# Side-chain swaps in a minibinder against a phasin domain-containing protein

The target was a phasin domain-containing protein from Methylobacterium.

Target sequence: MTNPLDKAAFDTLRETGHGGIGAMLKAVGTFSRTAQTMGIESVDYAKQSMIYANETMKALAKAQTPQAAVEIQTTYLKGSYERLMAQAKLMADLYQGLAKDLTKPVEGRVRGGLPAAV

Starting binder sequence: SLREALERFRRARAEVRREAPPGLHERIDRYAISAVGEILAVSDLPPEEARAAFQRALAWVRAHGGLDPDRFIDRLLEILDD

Modelled complex:
């Protein structure tokens, strides 16, 4: 069973296109795929973050000096931050792509009317 | 040395915190407190002394404006120097 909107209904309404209904249904379909992608990427990010935390804990269990522990903790802090910022950029790019798709089908040529996501 | 190690960690944390969005500041600060505990655990200090100093510094920071890792580390080092 597809999500709330039937694929056949999407195809029919998209072909009739003008007047906004076809564009709205296409946008709903695009939004649903984008939201699914965002969900998959969020789950993957959470999994990789847990693996990274586990590897850090294993390294700390073997550390025998404060200097080694600081190096491990500093690497984890900076790495976690870099990974988070990369994830945030990915989510912003996906959101910005969604905003562009919502404007394209309605007017043909609508110059970037939606605010950039950040 | 332990002081040098903690100062390196303090600088790394401060750099990341300064760039991070405000929504992450509390999480970074709590992580920093735990990380200091792990660093102390591998130091040459007797375990009871390290634990007592950690708990005294933590209690002090909580009483004086919340969990600020910089003030926590400063207080911790003061306690350990005595």
């Amino acid at each position: 069973m597809t999500n709330p909107l039937d694929k056949a209904a999407f195809d029919t309404l998209r072909e009739t296109g003008h007047g906004g209904i076809g564009a709205m249904l296409k946008a709903v379909g695009t939004f649903s795929r984008t939201a699914q992608t965002m969900g998959i990427e969020s789950v993957d990010y959470a999994k990789q973050s847990m693996i990274y935390a586990n590897e850090t804990m294993k390294a700390l269990a073997k550390a025998q000096t404060p200097q080694a522990a600081v190096e491990i903790q500093t690497t984890y802090l900076k790495g976690s931050y870099e990974r988070l910022m990369a994830q945030a950029k990915l989510m912003a790019d996906l959101y910005q792509g969604l905003a562009k798709d919502l404007t394209k089908p309605v007017e043909g040529r609508v110059r970037g009317g939606l605010p950039a996501a950040v | 040395s332990l002081r040098e190690a903690l100062e390196r960690f303090r600088r790394a944390r401060a750099e990341v915190r300064r760039e991070a969005p405000p929504g992450l500041h509390e999480r970074i600060d709590r992580y920093a407190i735990s990380a200091v505990g792990e660093i102390l655990a591998v130091s040459d200090l007797p375990p009871e002394e390290a634990r007592a100093a950690f708990q005294r510094a933590l209690a002090w920071v909580r009483a004086h404006g919340g969990l600020d890792p910089d003030r926590f580390i400063d207080r911790l080092l003061e306690i350990l120097d005595d």

All structures and binding effects are computed predictions that await experimental testing.

## 1. E19S+E48R

Binder E19, in helix 1, contacted target Y81 and formed a backbone hydrogen bond to it, while binder E48, in helix 3, had no stable partner. In this model, E19S+E48R appeared to leave the binder far better at binding, and it replaced the starting design as the baseline for comparison.

S19 kept both interactions, and R48 lay against target L5, D6 and A9, forming a salt bridge with D6. Reversing the charge near that aspartate plausibly helped, although neither swap was tested alone.

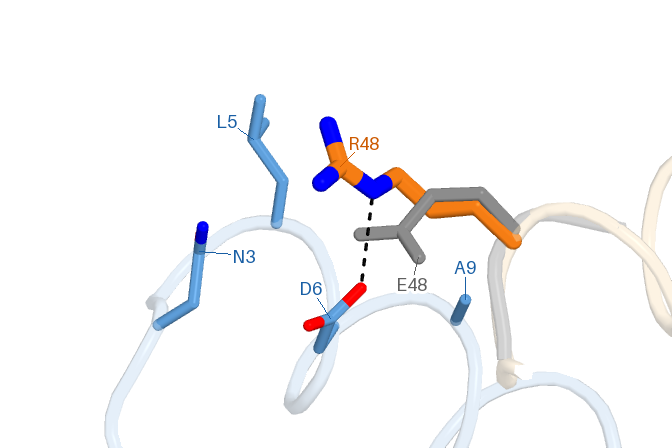
E48R near target L5, D6 and A9, with the old binder overlaid on the new pose (old side chain gray, new orange, target residues blue). Throughout, dashed lines are the polar contacts of just the one model drawn; some don't hold up in repeat predictions, and the text doesn't count them.

## 2. F9L+E38R+I39A+R51F

Binder F9 touched target V70 and Q73, E38 paired with target R14, I39 met target P66 and V70, and R51 lay along target A9, T12 and L13. Predicted affinity diminished versus the baseline.

L9 kept only target V70 and A39 only target P66, while R38 lost the salt bridge and F51 made no lasting contact. Both thinner packing and the lost charge pair may have contributed.

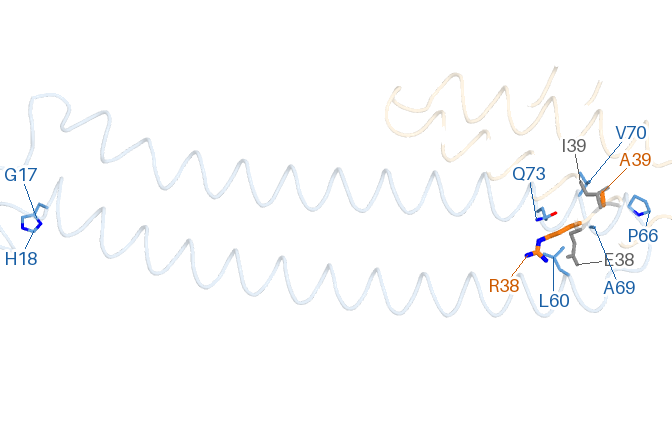
E38R+I39A with target L60, P66, V70 and Q73.

## 3. F9I+S19G

In helix 1, binder F9 rested on target V70 and Q73, and S19 on target Y81. The computed affinity conferred by F9I+S19G trailed that of the baseline by a wide margin.

No reliable binding arrangement emerged. Flexible glycine and β-branched isoleucine may have disturbed the helix or its fit.

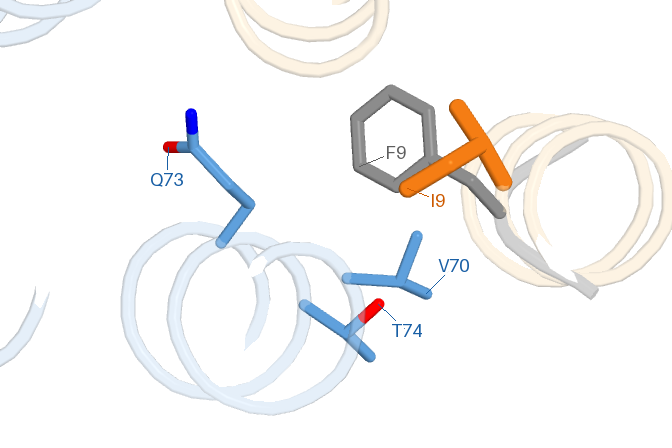
F9I overlaid on the earlier pose, beside target V70, Q73 and T74.

## 4. F9Y+Y31H

Binder F9 contacted target V70 and Q73. In helix 2, binder Y31 sat among target G20, M24, Y76 and L77 and hydrogen-bonded to Q73. What F9Y+Y31H did to modelled binding was reduce it sharply.

Y9 kept its partners. H31 retained a hydrogen bond to target Q73 but lost G20 and M24, suggesting that the smaller ring could not span the site. The salt bridge from binder E15 to target K78 also disappeared.

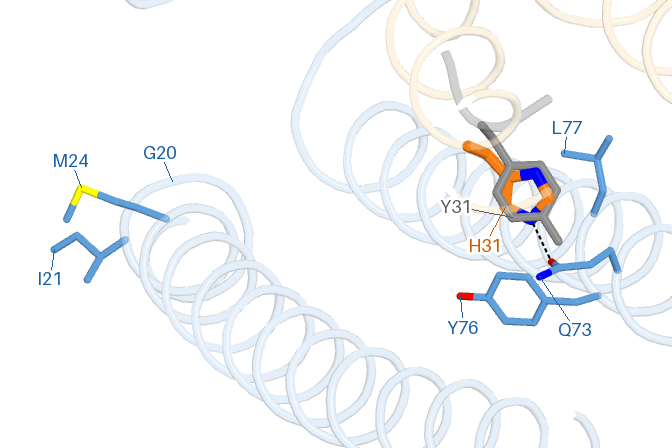
Y31H among target G20, M24, Q73, Y76 and L77.

## 5. R27L

Binder R27, in helix 2, touched only target A27. With R27L, the predicted hold on the target tightened, and this variant became the baseline.

L27 reached target A23 and M24 as well as A27. This nonpolar patch probably suited leucine better than a charged side chain.

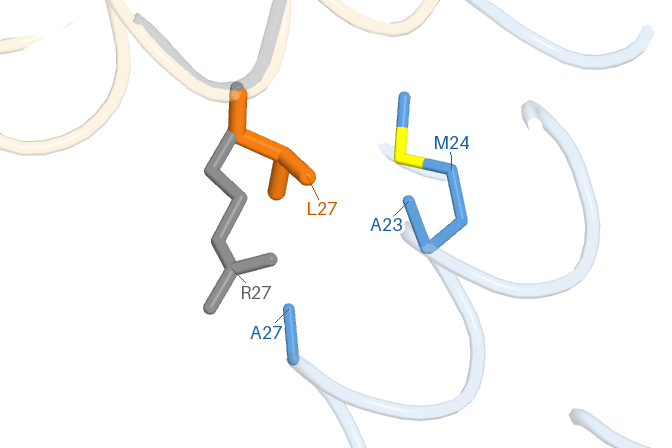
R27L beside target A23, M24 and A27.

## 6. A5K+Y31W+A35S+E38D

Binder A5 met target P66 and Q67, binder Y31 and A35 hydrogen-bonded to target Q73, and E38 paired with target R14. In this model, the four swaps appeared to leave the binder far worse at binding.

The complex could not be placed with confidence. Tryptophan, bulkier than tyrosine and lacking its hydroxyl, may have fitted poorly, but its effect was not isolated.

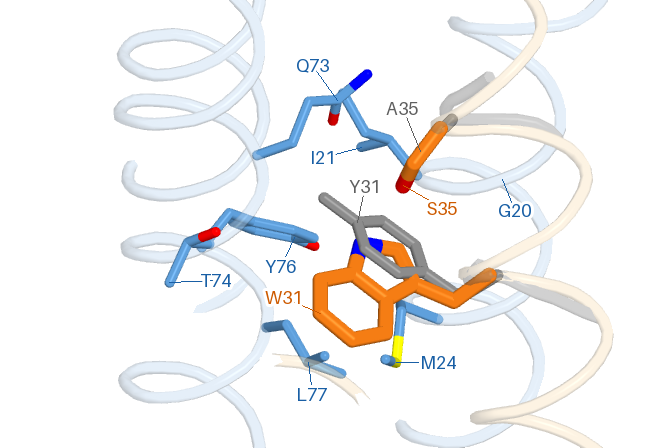
Y31W+A35S overlaid on the earlier pose, near target M24, Q73 and Y76.

## 7. A12H+E38D

Binder A12, in helix 1, faced target T74, while E38, in helix 2, engaged target R14 and L60. Expected affinity diminished greatly versus the baseline.

The binder shifted: H12 now touched target F10, and D38 bonded to target R109 and the backbone of G20. Histidine may have been too large for the space alanine had occupied.

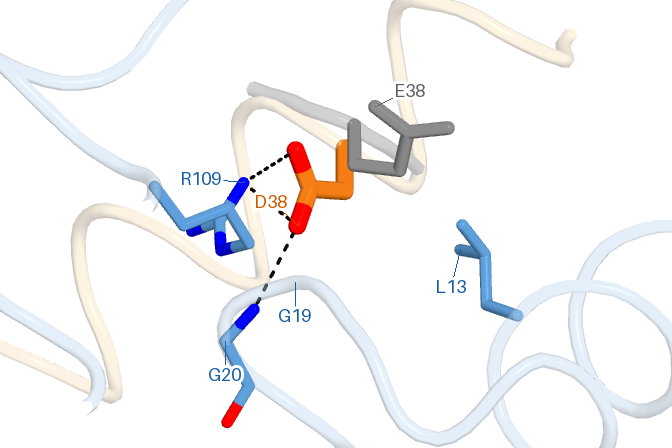
E38D near target G20 and R109, with the old binder overlaid on the new pose.

## 8. S34T

Binder S34, in helix 2, lay against target T16. The predicted affinity conferred by S34T roughly equalled that of the baseline, and the swap was not kept.

T34 added contact with target G20 and a backbone hydrogen bond with G17. Losses elsewhere, including the bond from binder A35 to target Q73, may have offset these gains.

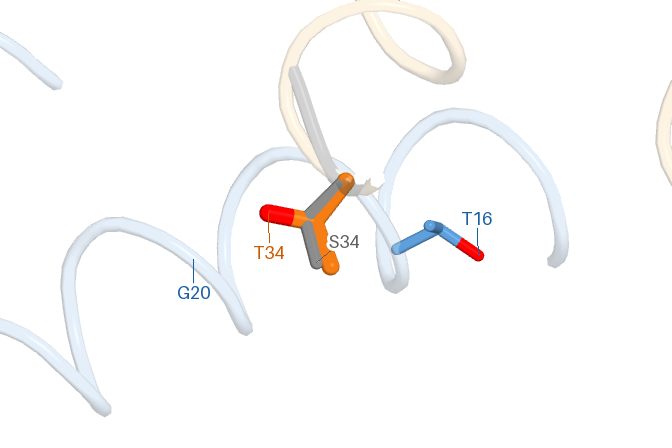
S34T beside target T16 and G20.

## 9. L24N+P47L+A50G+R51E

Binder L24, in helix 2, contacted target Y81 and L84. In helix 3, P47 met target D6, A9 and F10, A50 grazed target L13, and R51 met target A9, T12 and L13. What this variant did to computed binding was reduce it severely.

No dependable pose remained to explain the loss. Poorer nonpolar packing and a destabilized helix 3 were both possible.

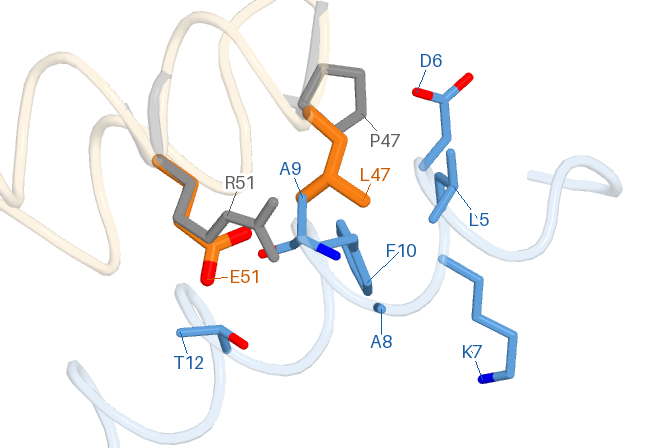
P47L+R51E overlaid on the earlier pose, near target D6, A9, F10 and T12.

## 10. L27D

Binder L27 covered target A23, M24 and A27. With L27D, the modelled hold on the target loosened.

D27 only brushed target M24 and A27. Leucine had now outperformed side chains of either charge, supporting a hydrophobic preference here.

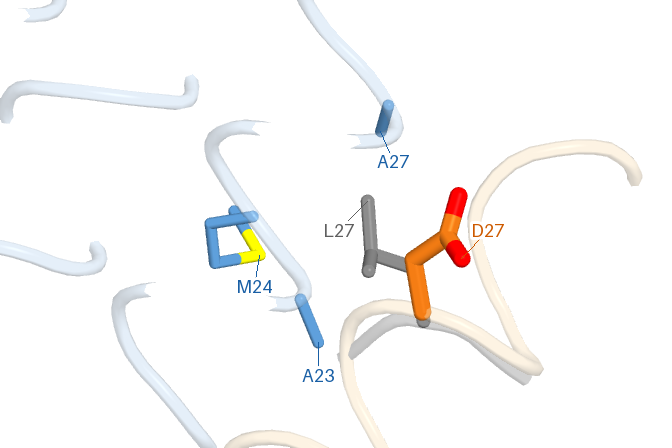
L27D beside target A23, M24 and A27.

## 11. E15T+R30E+A41G+R51M

Binder E15 paired with target K78, R30 skimmed target A23, A41 met target F10 and L13, and R51 lay along target A9, T12 and L13. In this model, these swaps appeared to leave the binder much worse at binding.

Its placement became uncertain. Threonine could not preserve the salt bridge and glycine may have weakened helix 2, but no single cause was established.

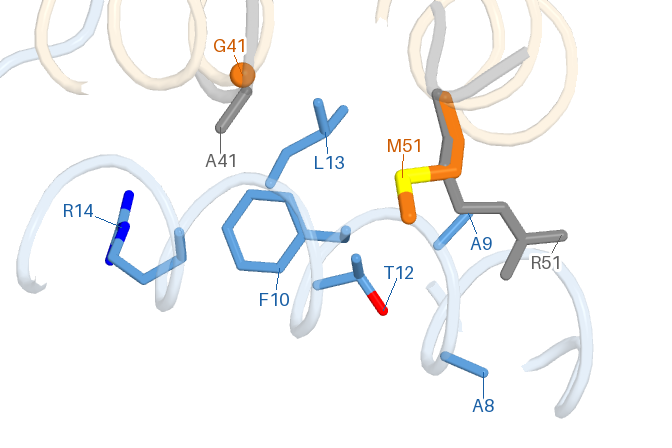
A41G+R51M overlaid on the earlier pose, near target A9, F10, T12 and L13.

## 12. L40M

Binder L40, in helix 2, touched target L13. Predicted affinity was approximately retained with L40M, and the baseline stood.

M40 made only marginal contact with that leucine, suggesting that this interaction contributed little.

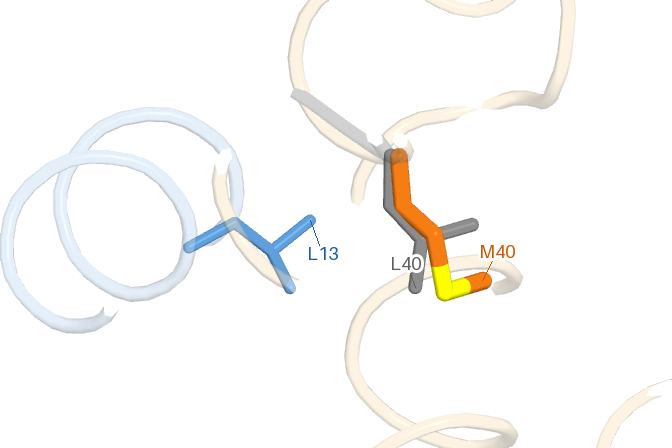
L40M beside target L13.

## 13. I39V

Binder I39, in helix 2, rested on target P66 and V70. The computed affinity conferred by I39V about matched that of the baseline, so isoleucine stayed.

V39 kept both partners, and binder Y31 gained contact with target I21. The shorter branched side chain was apparently sufficient.

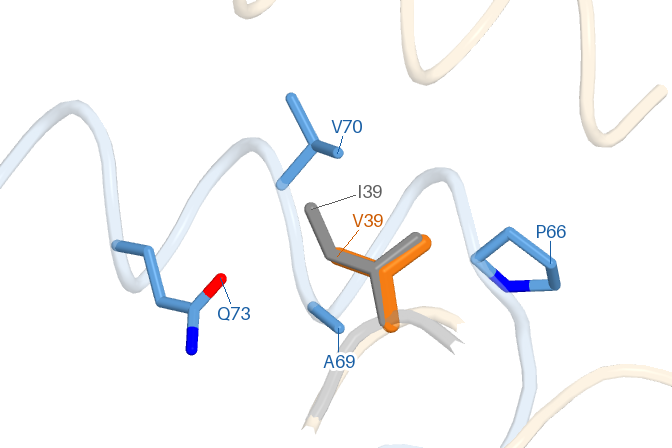
I39V with target P66, A69, V70 and Q73.

## 14. S19W+L24V

Binder S19 and L24 both contacted target Y81, and L24 also reached target L84. What S19W+L24V did to predicted binding was essentially nothing, and neither swap was adopted.

Both positions lost their packing against target Y81, and V24 scarcely reached target L84, but W19 preserved the backbone hydrogen bond. These side chains therefore seemed to have some latitude.

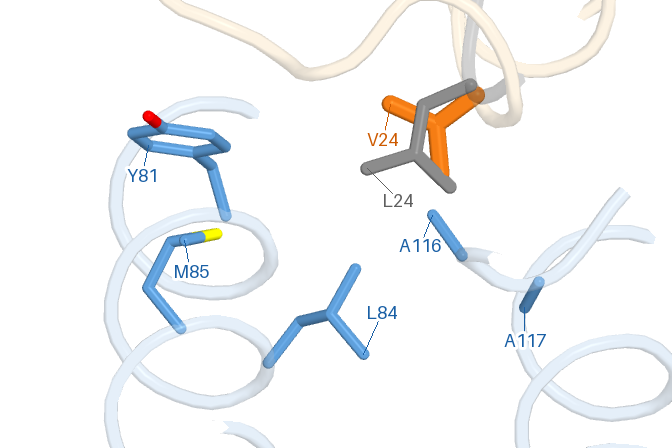
L24V near target Y81, L84 and M85.

## 15. R13Y+L24V+L27R+R48E

Binder R13 touched target L77, L24 met target Y81 and L84, L27 covered the patch around target M24, and R48 paired with target D6. With these swaps, the predicted hold loosened markedly.

R27 lost target M24 and E48 lost the salt bridge, while Y13 and V24 made reduced contact. Undoing two previously adopted swaps was the likeliest explanation.

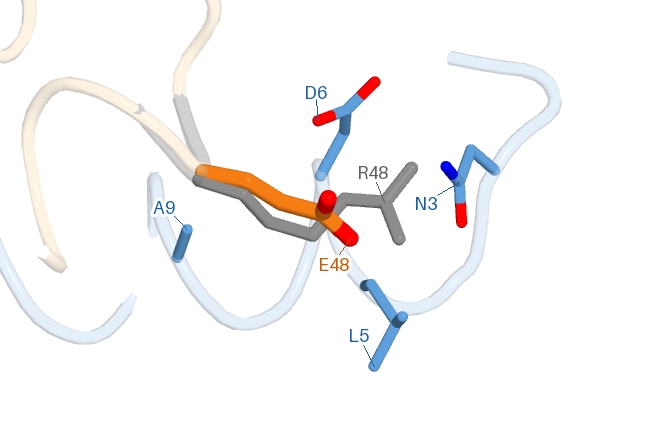
R48E near target N3, L5, D6 and A9.

## 16. R13Y+E38D+V42L+D82Q

Binder R13 touched target L77. In helix 2, E38 engaged target R14 and L60, and V42 met target T65 and P66. The binder's terminal D82 had no stable partner. In this model, the combination appeared to leave the binder better at binding, and it became the baseline.

D38 kept the salt bridge to target R14 and added hydrogen bonds to H18 and Q73. L42 extended its reach to target F10, R14, A63 and Q64. Y13 made little contact and Q82 no lasting contact, so the helix 2 swaps plausibly drove the gain. Neither was isolated, however, and E38D had also appeared in two unfavorable combinations.

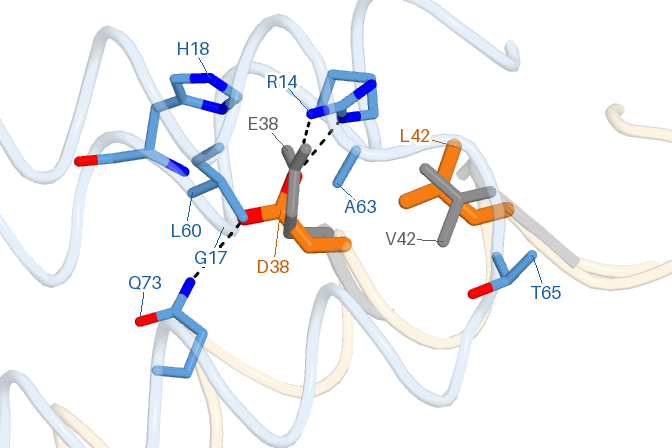
E38D+V42L with target R14, H18, A63, T65 and Q73.

## 17. A35N+G37M

In helix 2, binder A35 sat against target Q73, and G37 lightly touched target L13 and G17. Computed affinity diminished steeply versus the baseline.

No trustworthy pose was obtained. Larger side chains may have kept the helix from approaching the target closely.

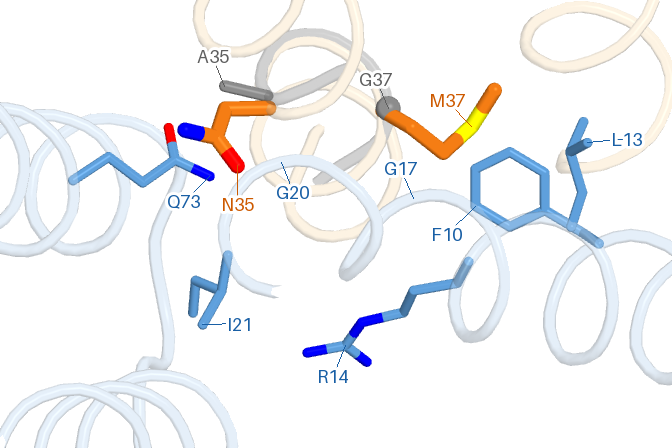
A35N+G37M near target L13, G17 and Q73.

## 18. S19G+D38F+L42Y+R48E

Binder S19 contacted target Y81, D38 paired with target R14, L42 nestled by target F10 and A63 through P66, and R48 paired with target D6. The predicted affinity conferred by these swaps fell far behind that of the baseline.

The binding geometry was unresolved. Removing the charges needed for both salt bridges, while inserting bulky rings, probably contributed.

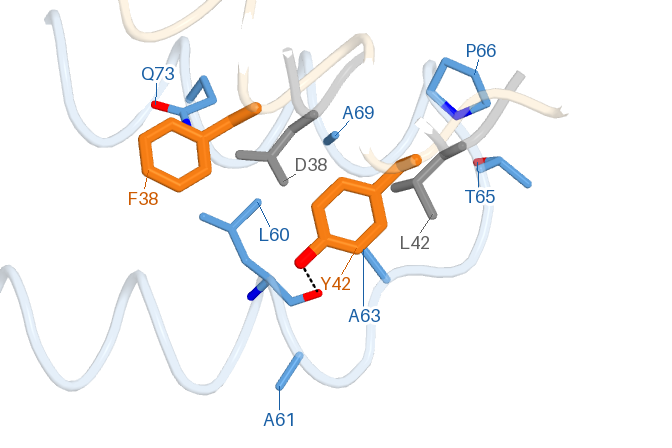
D38F+L42Y near target L60, A63, P66 and Q73.

## 19. R8E

Binder R8, in helix 1, formed a salt bridge with target E71. What R8E did to modelled binding was reduce it drastically.

The binder could no longer be positioned reliably. This lone swap probably turned an attraction into repulsion between glutamates.

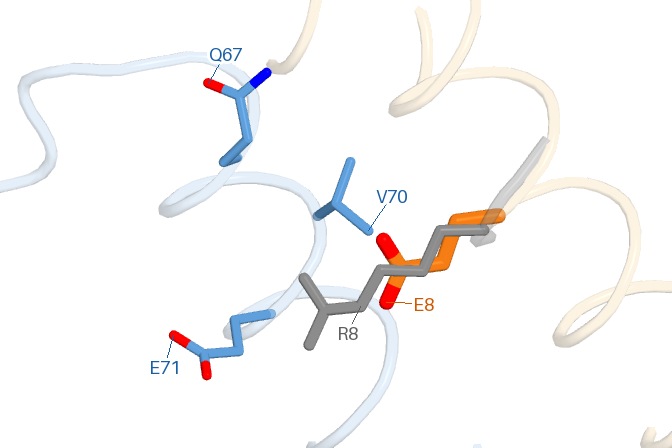
R8E near target Q67, V70 and E71.

## The best design and what the target favors

Variant 16 was the best overall, carrying R13Y+E19S+R27L+E38D+V42L+E48R+D82Q. It was predicted to bind far better than the starting design, with a confidently modelled interface.

Final binder sequence: SLREALERFRRAYAEVRRSAPPGLHELIDRYAISAVGDILALSDLPPREARAAFQRALAWVRAHGGLDPDRFIDRLLEILDQ

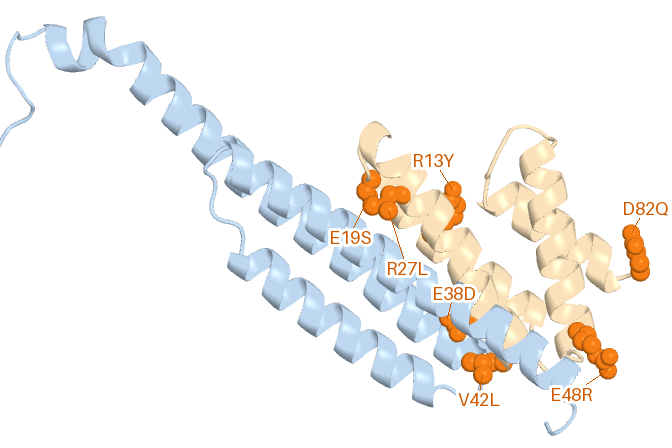
The final complex, with the target pale blue, the binder pale orange and side chains that differ from the start as orange spheres.

The predictions favored complementary charges: binder R8 opposite target E71, E15 opposite target K78, D38 opposite target R14 and R48 opposite target D6. Only the first was tested alone. They also favored leucine at binder position 27, against target M24 and A27. Evidence from combined swaps supported tyrosine at 31 for packing and hydrogen bonding to target Q73, leucine at 42 near target F10 and T65, and retention of binder F9, P47 and R51. Binder position 34 tolerated threonine, 39 valine and 40 methionine.

The predictions disfavored acidic residues at binder position 8 and either charge at 27. Less certainly, because these swaps came in groups, they disfavored glutamate at 48, replacing Y31, enlarging the small residues at 12, 35 and 37, bulky side chains at 38, and new glycines within the helices.